Scientist: The target is a phBC6A51 family helix-turn-helix protein from Bacillaceae: MAEITLSELKARLSADQLRAAELLVANDYAGKAKKSYQEISDELGMSVRTLYNWRQEPDFIRYCAWISETKLDAF

The starting nanobody, numbered sequentially, is: QVQLVESGGGLVQAGGSLRLSCAASGSISNFLIVGWYRQAPGKQRELVAVIISGSRTNYADSVEGRSTISSDNAKNTVYLQLSSLKPEDTAVYYCQARVPPRLQDDDEYNYWGQGTQVTVSS

Predicted structure:
């Protein structure tokens, strides 16, 4: 499978999709303070069904996976 | 580009307290996640505390109840207050900031400071 850069992946997604993915990934760090999908969708001004639909789209999944990885290369 | 500088480490007796600072070279209001990590000799780096969008916080079990992470946007600084310190808390403490990648022109969105040493004596 050809590798895609983060910049190329960003170009395939809408601004709203990028914002949504960033909020979803950050939410994974919140522990007991996690927001529900409904709360996140309300913050974004969209339906919770839209978030669930985006979670099924390959480019959205790839973007979430890309930014959720912990990298220790800054040593 | 974001530069992060940690400070506030040092030698402290068990039971003592320290406030670590992570000063950023620019505004922190857009930071998505700021985390404090620590690494003791011979061990892997571990997450200690995070603050998400300057508000929601989460802590490792090992420091919960003994630590507080907070931010000060006016000073572009994130703090980690450590109390009831134990020899086991001895480590180099690093701050990490993640900015929203959509706001970056390149693929660099994850920044680390140089670390500050905390040494807790018995």
């Amino acid at each position: 499978m050809a590798e895609i850069t983060l910049s190329e992946l960003k170009a395939r997604l809408s601004a709203d999709q990028l914002r949504a993915a960033e909020l979803l990934v950050a939410n994974d760090y919140a522990g007991k303070a996690k927001k529900s999908y409904q709360e996140i969708s309300d913050e974004l001004g969209m339906s919770v069904r839209t978030l669930y639909n985006w979670r099924q789209e390959p480019d959205f999944i790839r973007y979430c996976a890309w930014i959720s990885e912990t990298k220790l290369d800054a040593f | 580009q974001v530069q992060l500088v940690e400070s506030g480490g040092g030698l402290v007796q068990a039971g003592g307290s320290l406030r670590l600072s992570c000063a950023a070279s620019g505004s922190i209001s857009n930071f998505l996640i700021v985390g404090w990590y620590r690494q003791a000799p011979g061990k892997q780096r571990e997450l200690v505390a995070v603050i998400i969008s300057g508000s929601r916080t989460n802590y490792a079990d090992s420091v919960e109840g003994r630590s507080t992470i907070s931010s000060d946007n006016a000073k572009n600084t994130v703090y980690l207050q450590l109390s009831s310190l134990k020899p086991e808390d001895t480590a180099v403490y690093y701050c990490q900031a993640r900015v929203p990648p959509r706001l970056q022109d390149d693929d660099e969105y994850n920044y680390w400071g140089q670390g500050t040493q905390v040494t807790v004596s018995s």

Colleague: Every structure and binding effect here is computed, not measured.

Scientist: What do L32W, N58W and P101N do to the nanobody?

Colleague: They rank far worse than the start, with no reliable pose. Originally, binder L32 in CDR1 rests against target E22 and A26, N58 in CDR2 hydrogen-bonds to target Y29's backbone, and P101 in CDR3 nestles against target E22, Y63 and I67. The tryptophans may be too bulky, but the mutations cannot be judged separately.

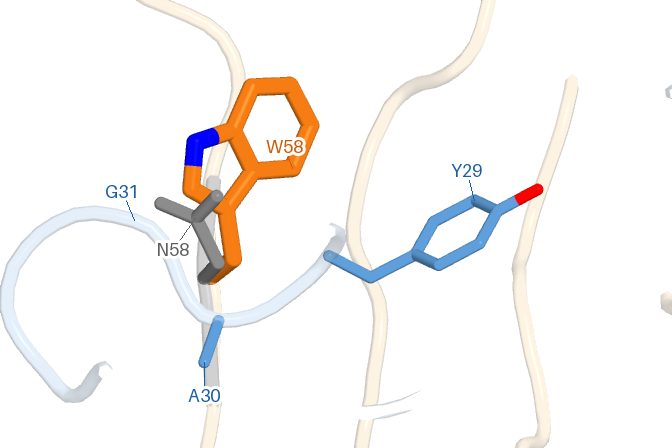
N58W overlaid on the earlier pose near target Y29, A30 and G31, with old side chains gray, new ones orange and target residues blue. Throughout, dashed lines are the polar contacts of just the one model drawn; the description keeps to bonds found in a majority of the models.

Scientist: And R56N, P100L and D106F?

Colleague: Predicted affinity decreases sharply, and the placement becomes uncertain. Binder P100 and D106 only graze the target, whereas R56 in CDR2 hydrogen-bonds to target N27 and the backbone of A33. Asparagine may be too short to reach them.

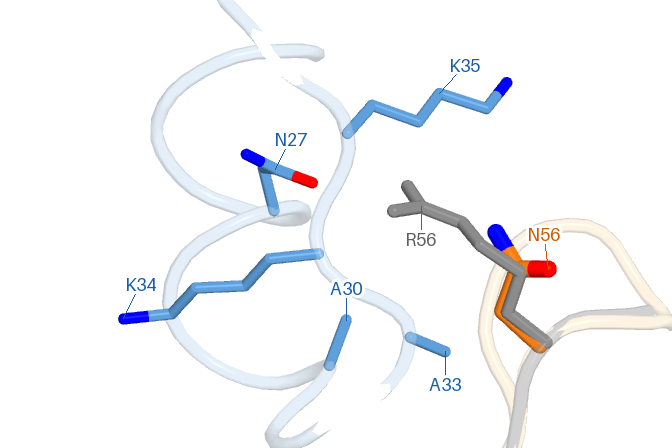
R56N overlaid on the earlier pose near target N27, A33 and K35.

Scientist: How about I33M with R98T?

Colleague: The pair ranks better and becomes the running best. Binder M33, like the isoleucine, lies against target A26 and Y29. T98 gives up arginine's hydrogen bond to Y29 and only brushes target K71, while binder N110 gains a bond to target T70. Flexible methionine may fit more comfortably, though either mutation could be responsible.

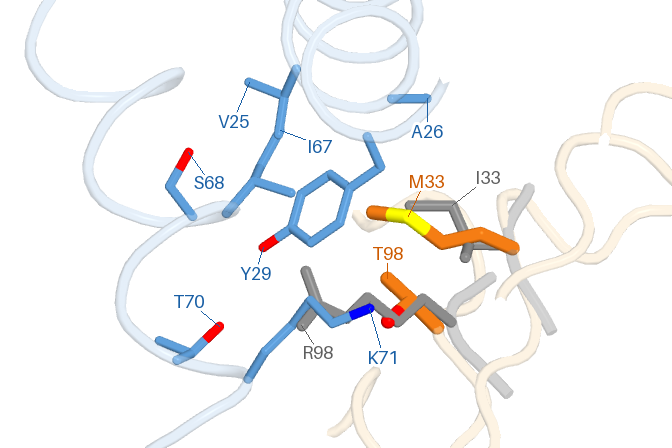
R98T and I33M with target A26, Y29, T70 and K71.

Scientist: On that background, what about M33F, N58H and Y109I?

Colleague: They are predicted to be very damaging, leaving no trustworthy pose. Binder Y109 in CDR3 contacts target L6 and hydrogen-bonds to W66 and T70, which isoleucine's side chain cannot do. The rings introduced at 33 and 58 might also crowd target Y29.

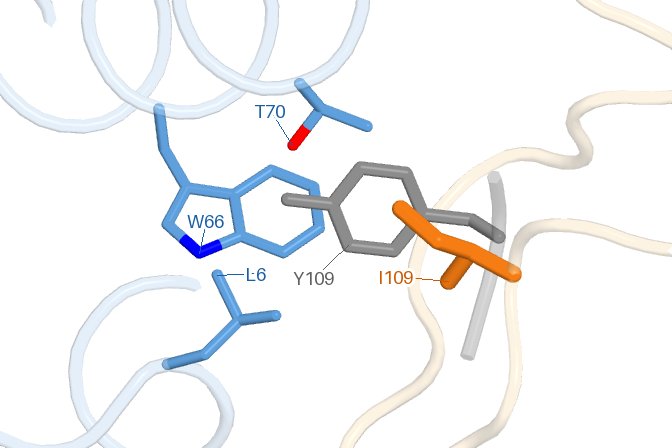
Y109I with target L6, W66 and T70.

Scientist: Suppose the step is N58L with R102W?

Colleague: The modelled interaction gets much weaker, with no settled arrangement. Leucine lacks binder N58's hydrogen-bonding amide, and tryptophan cannot reproduce R102's salt bridge to target E22. Either loss could matter.

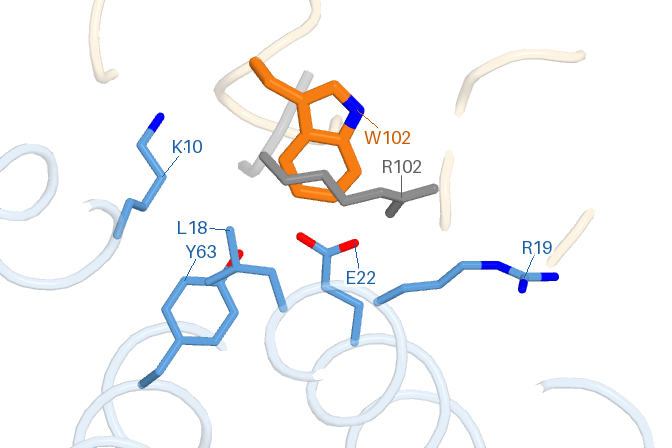
R102W overlaid on the earlier pose near target L18, R19 and E22.

Scientist: What happens with N58M, P100N and P101F?

Colleague: This step ranks far worse, and the binder's position is unclear. Besides losing the amide at 58, it removes both prolines, which probably brace CDR3 so that P101's backbone can hydrogen-bond to target K10.

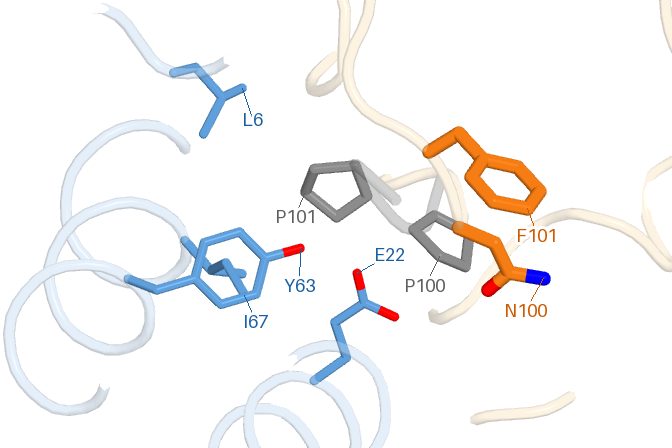
P101F and P100N overlaid on the earlier pose near target E22, Y63 and I67.

Scientist: And P100L, R102S and N110D?

Colleague: They are predicted to diminish binding greatly. Binder S102 still hydrogen-bonds to target E22 but loses the salt bridge, while D110 gains one with target K71. L100 remains peripheral, yet neighbouring P101 loses contact with target I67, possibly because the loop shifts. A new salt bridge does not guarantee a better design.

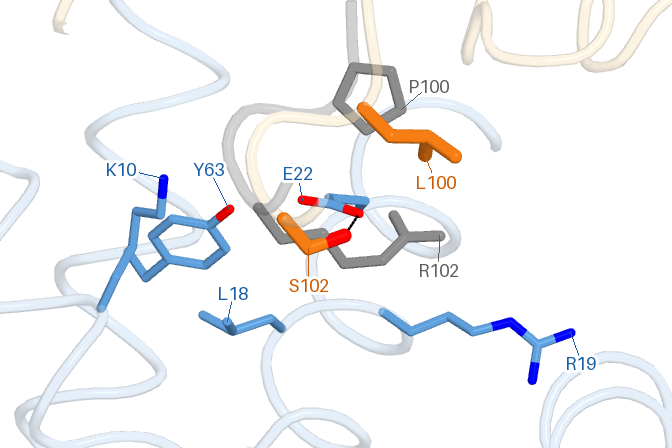
R102S and P100L with target L18, R19 and E22.

Scientist: How do N58F, P101Y and D107V fare?

Colleague: They rank far below the running best, without a dependable pose. Aromatic rings replace binder N58's amide and the compact P101, perhaps overfilling both sites. D107 touches target L6, but valine's effect there is unknown.

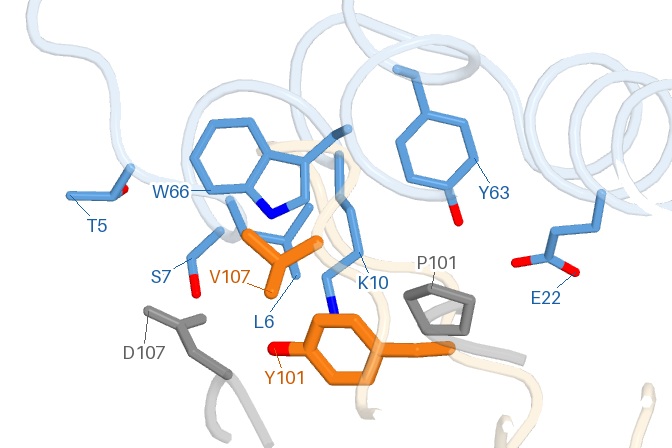
P101Y and D107V overlaid on the earlier pose near target L6, K10 and Y63.

Scientist: What about L32F, V99G and R102S?

Colleague: Predicted affinity falls steeply, and no convincing complex emerges. Phenylalanine may crowd binder L32's place beside target E22 and A26. V99 has no steady target contact, but glycine could loosen CDR3, and serine again removes the salt bridge to E22.

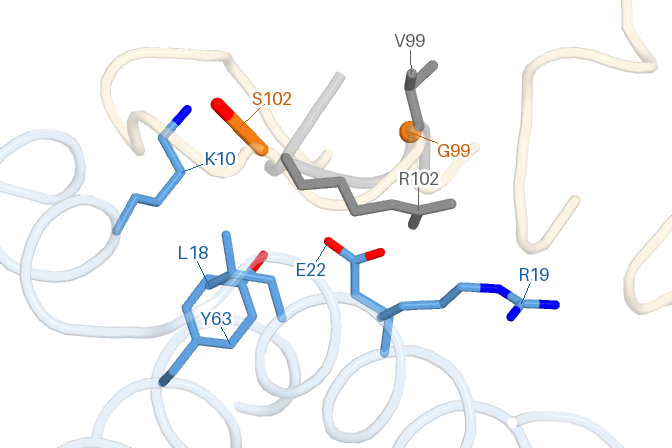
R102S and V99G overlaid on the earlier pose near target L18, R19 and E22.

Scientist: And R102S with Q104V and N110F?

Colleague: That combination is predicted to be advantageous and becomes the running best. Binder S102 hydrogen-bonds to target E22, adds a backbone bond to Y63, and no longer puts a positive charge beside target R19. V104 keeps the backbone bond to target K10, F110 trades hydrogen bonds with target T70 for packing, and binder V50 gains contact with target Y29. Serine also appears in two losing steps, so its companions seem to matter.

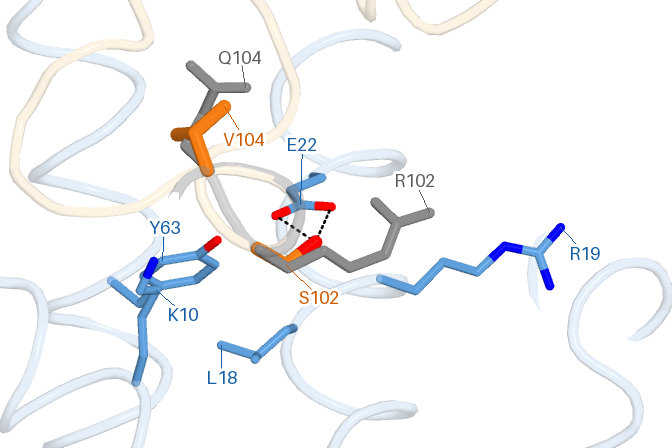
R102S and Q104V with target K10, R19, E22 and Y63.

Scientist: From there, what do Y59G and S102I do?

Colleague: The modelled interaction weakens greatly, and the pose is unresolved. Isoleucine has no hydroxyl to offer target E22. Binder Y59 only skims target F75, although glycine might destabilize the strand carrying N58.

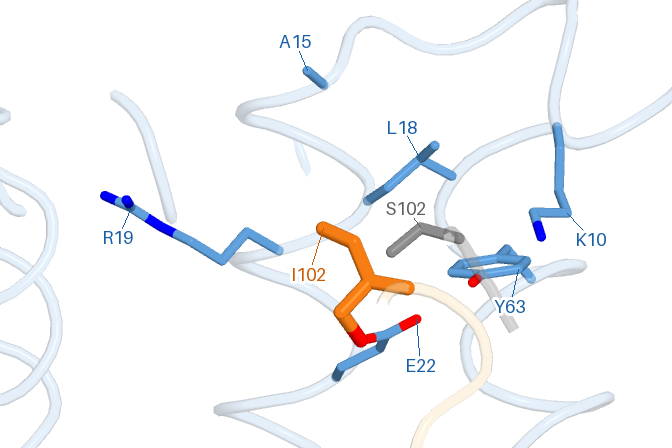
S102I with target L18, E22 and Y63.

Scientist: How about R56K with N58T?

Colleague: The pair is predicted to be highly damaging, with no credible placement. Lysine keeps the charge but lacks the branched tip that may let binder R56 bridge target N27 and A33. Threonine is polar but may not reach target Y29's backbone.

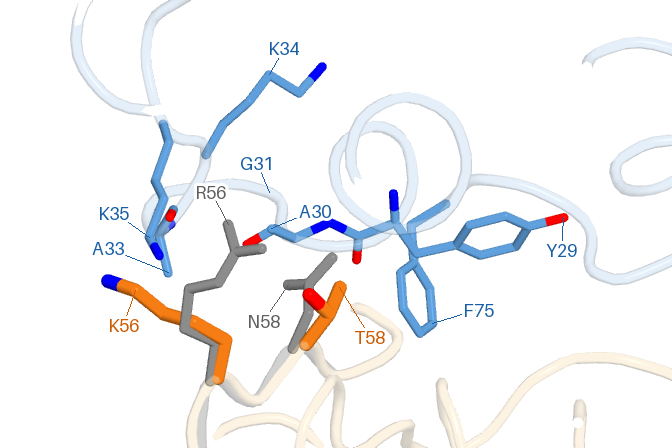
R56K and N58T overlaid on the earlier pose near target Y29, A33 and F75.

Scientist: And P101V, D106W and Y109K?

Colleague: These rank far worse, and the complex is poorly defined. Binder D106 has no steady contact to lose. The likelier costs are P101's fit against target Y63 and I67, and Y109's ring against target L6, W66 and T70.

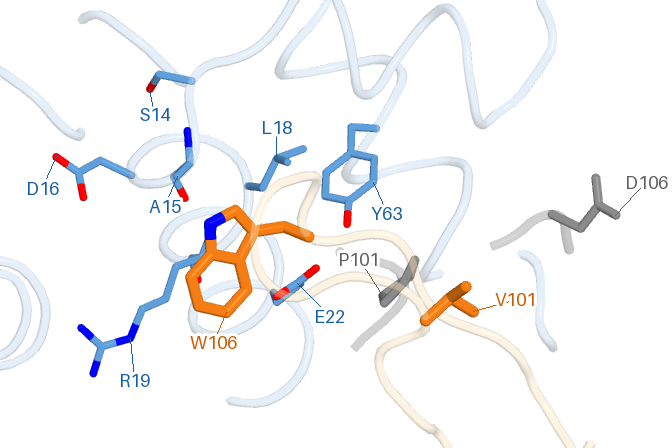
D106W and P101V overlaid on the earlier pose near target R19, E22 and Y63.

Scientist: What comes of I52H, Y59T and P100I?

Colleague: Predicted affinity decreases, and the binder adopts a different pose. Binder I52 in CDR2 sits against target A26, Y29 and A30, whereas H52 meets target R19 and hydrogen-bonds to E43's backbone. T59 and I100 make little or no contact. Polar histidine may suit the original hydrophobic patch poorly.

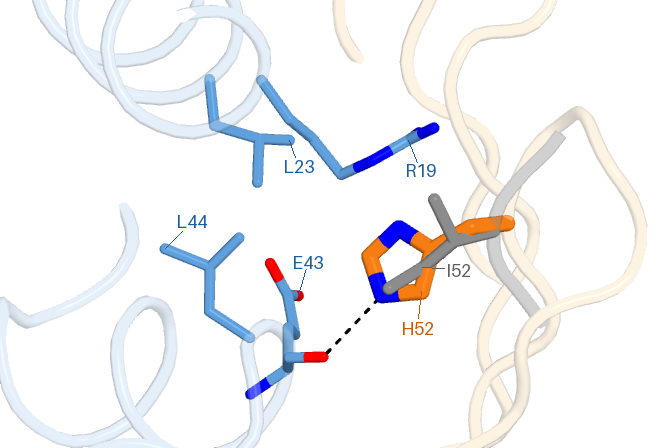
I52H with the old binder overlaid on the new pose, near target R19 and E43.

Scientist: What about Y59R, S102T and F110V?

Colleague: They are predicted to diminish binding substantially. Binder T102 keeps its bonds to target E22 but loses the backbone bond to Y63, perhaps because of the extra methyl group. R59 only grazes target F75, V110 largely withdraws from target T70, and binder V50 loses contact with target Y29.

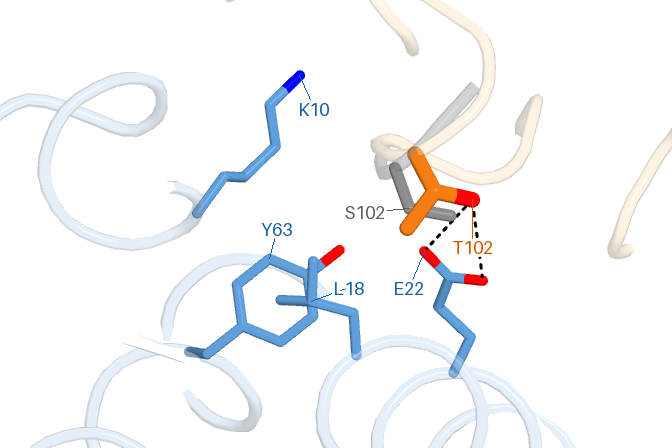
S102T with target L18, E22 and Y63.

Scientist: And Y59R, D107N and F110V?

Colleague: Predicted affinity increases, making this the running best. Binder D107 only brushes target L6, while N107 rests against it and hydrogen-bonds to target S7 and K10. Framework Y37 gains a bond to target D73's backbone. R59 and V110 remain marginal, and V50 again leaves Y29. The previous step shares Y59R and F110V, so the difference lies in keeping S102, adding N107, or both.

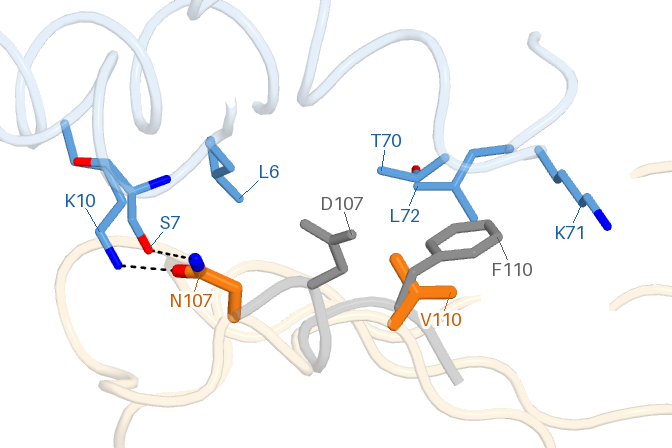
D107N and F110V with target L6, S7, K10 and T70.

Scientist: Which design is best overall?

Colleague: That one, which ranks far better than the start and has a confidently predicted interface. It carries I33M, Y59R, R98T, R102S, Q104V, D107N and N110V: QVQLVESGGGLVQAGGSLRLSCAASGSISNFLMVGWYRQAPGKQRELVAVIISGSRTNRADSVEGRSTISSDNAKNTVYLQLSSLKPEDTAVYYCQATVPPSLVDDNEYVYWGQGTQVTVSS

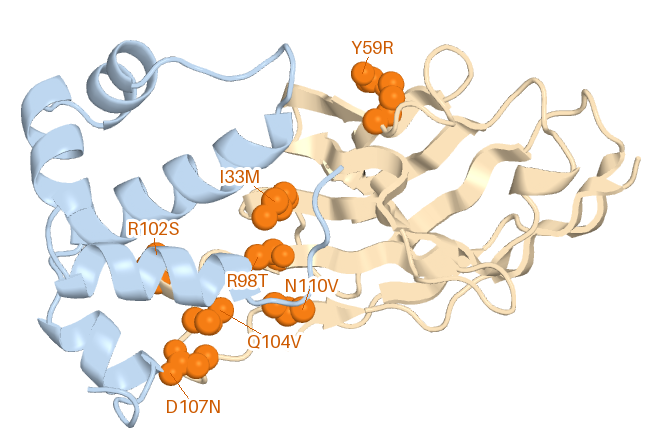
The final complex, with the target pale blue, the binder pale orange and side chains that differ from the start as orange spheres.

Scientist: So what does this target want from a binder?

Colleague: The predictions favor aliphatic side chains, binder L32, M33 and I52, around target A26, with R56 and N58 hydrogen-bonding to target N27, A33 and Y29. Framework Y37, L47, V50 and A60 cover the target's tail, D73 to F75. In CDR3, they favor prolines at 100 and 101, a small polar S102 beside target E22, an amide at 107 for target S7 and K10, and tyrosine at 109 against target L6 and T70.

They disfavor aromatic rings at binder 32, 33 and 52, replacing R56, N58, Y109 or either proline, and tryptophan or branched isoleucine and threonine at 102. Every step combines mutations, so each single preference remains an inference.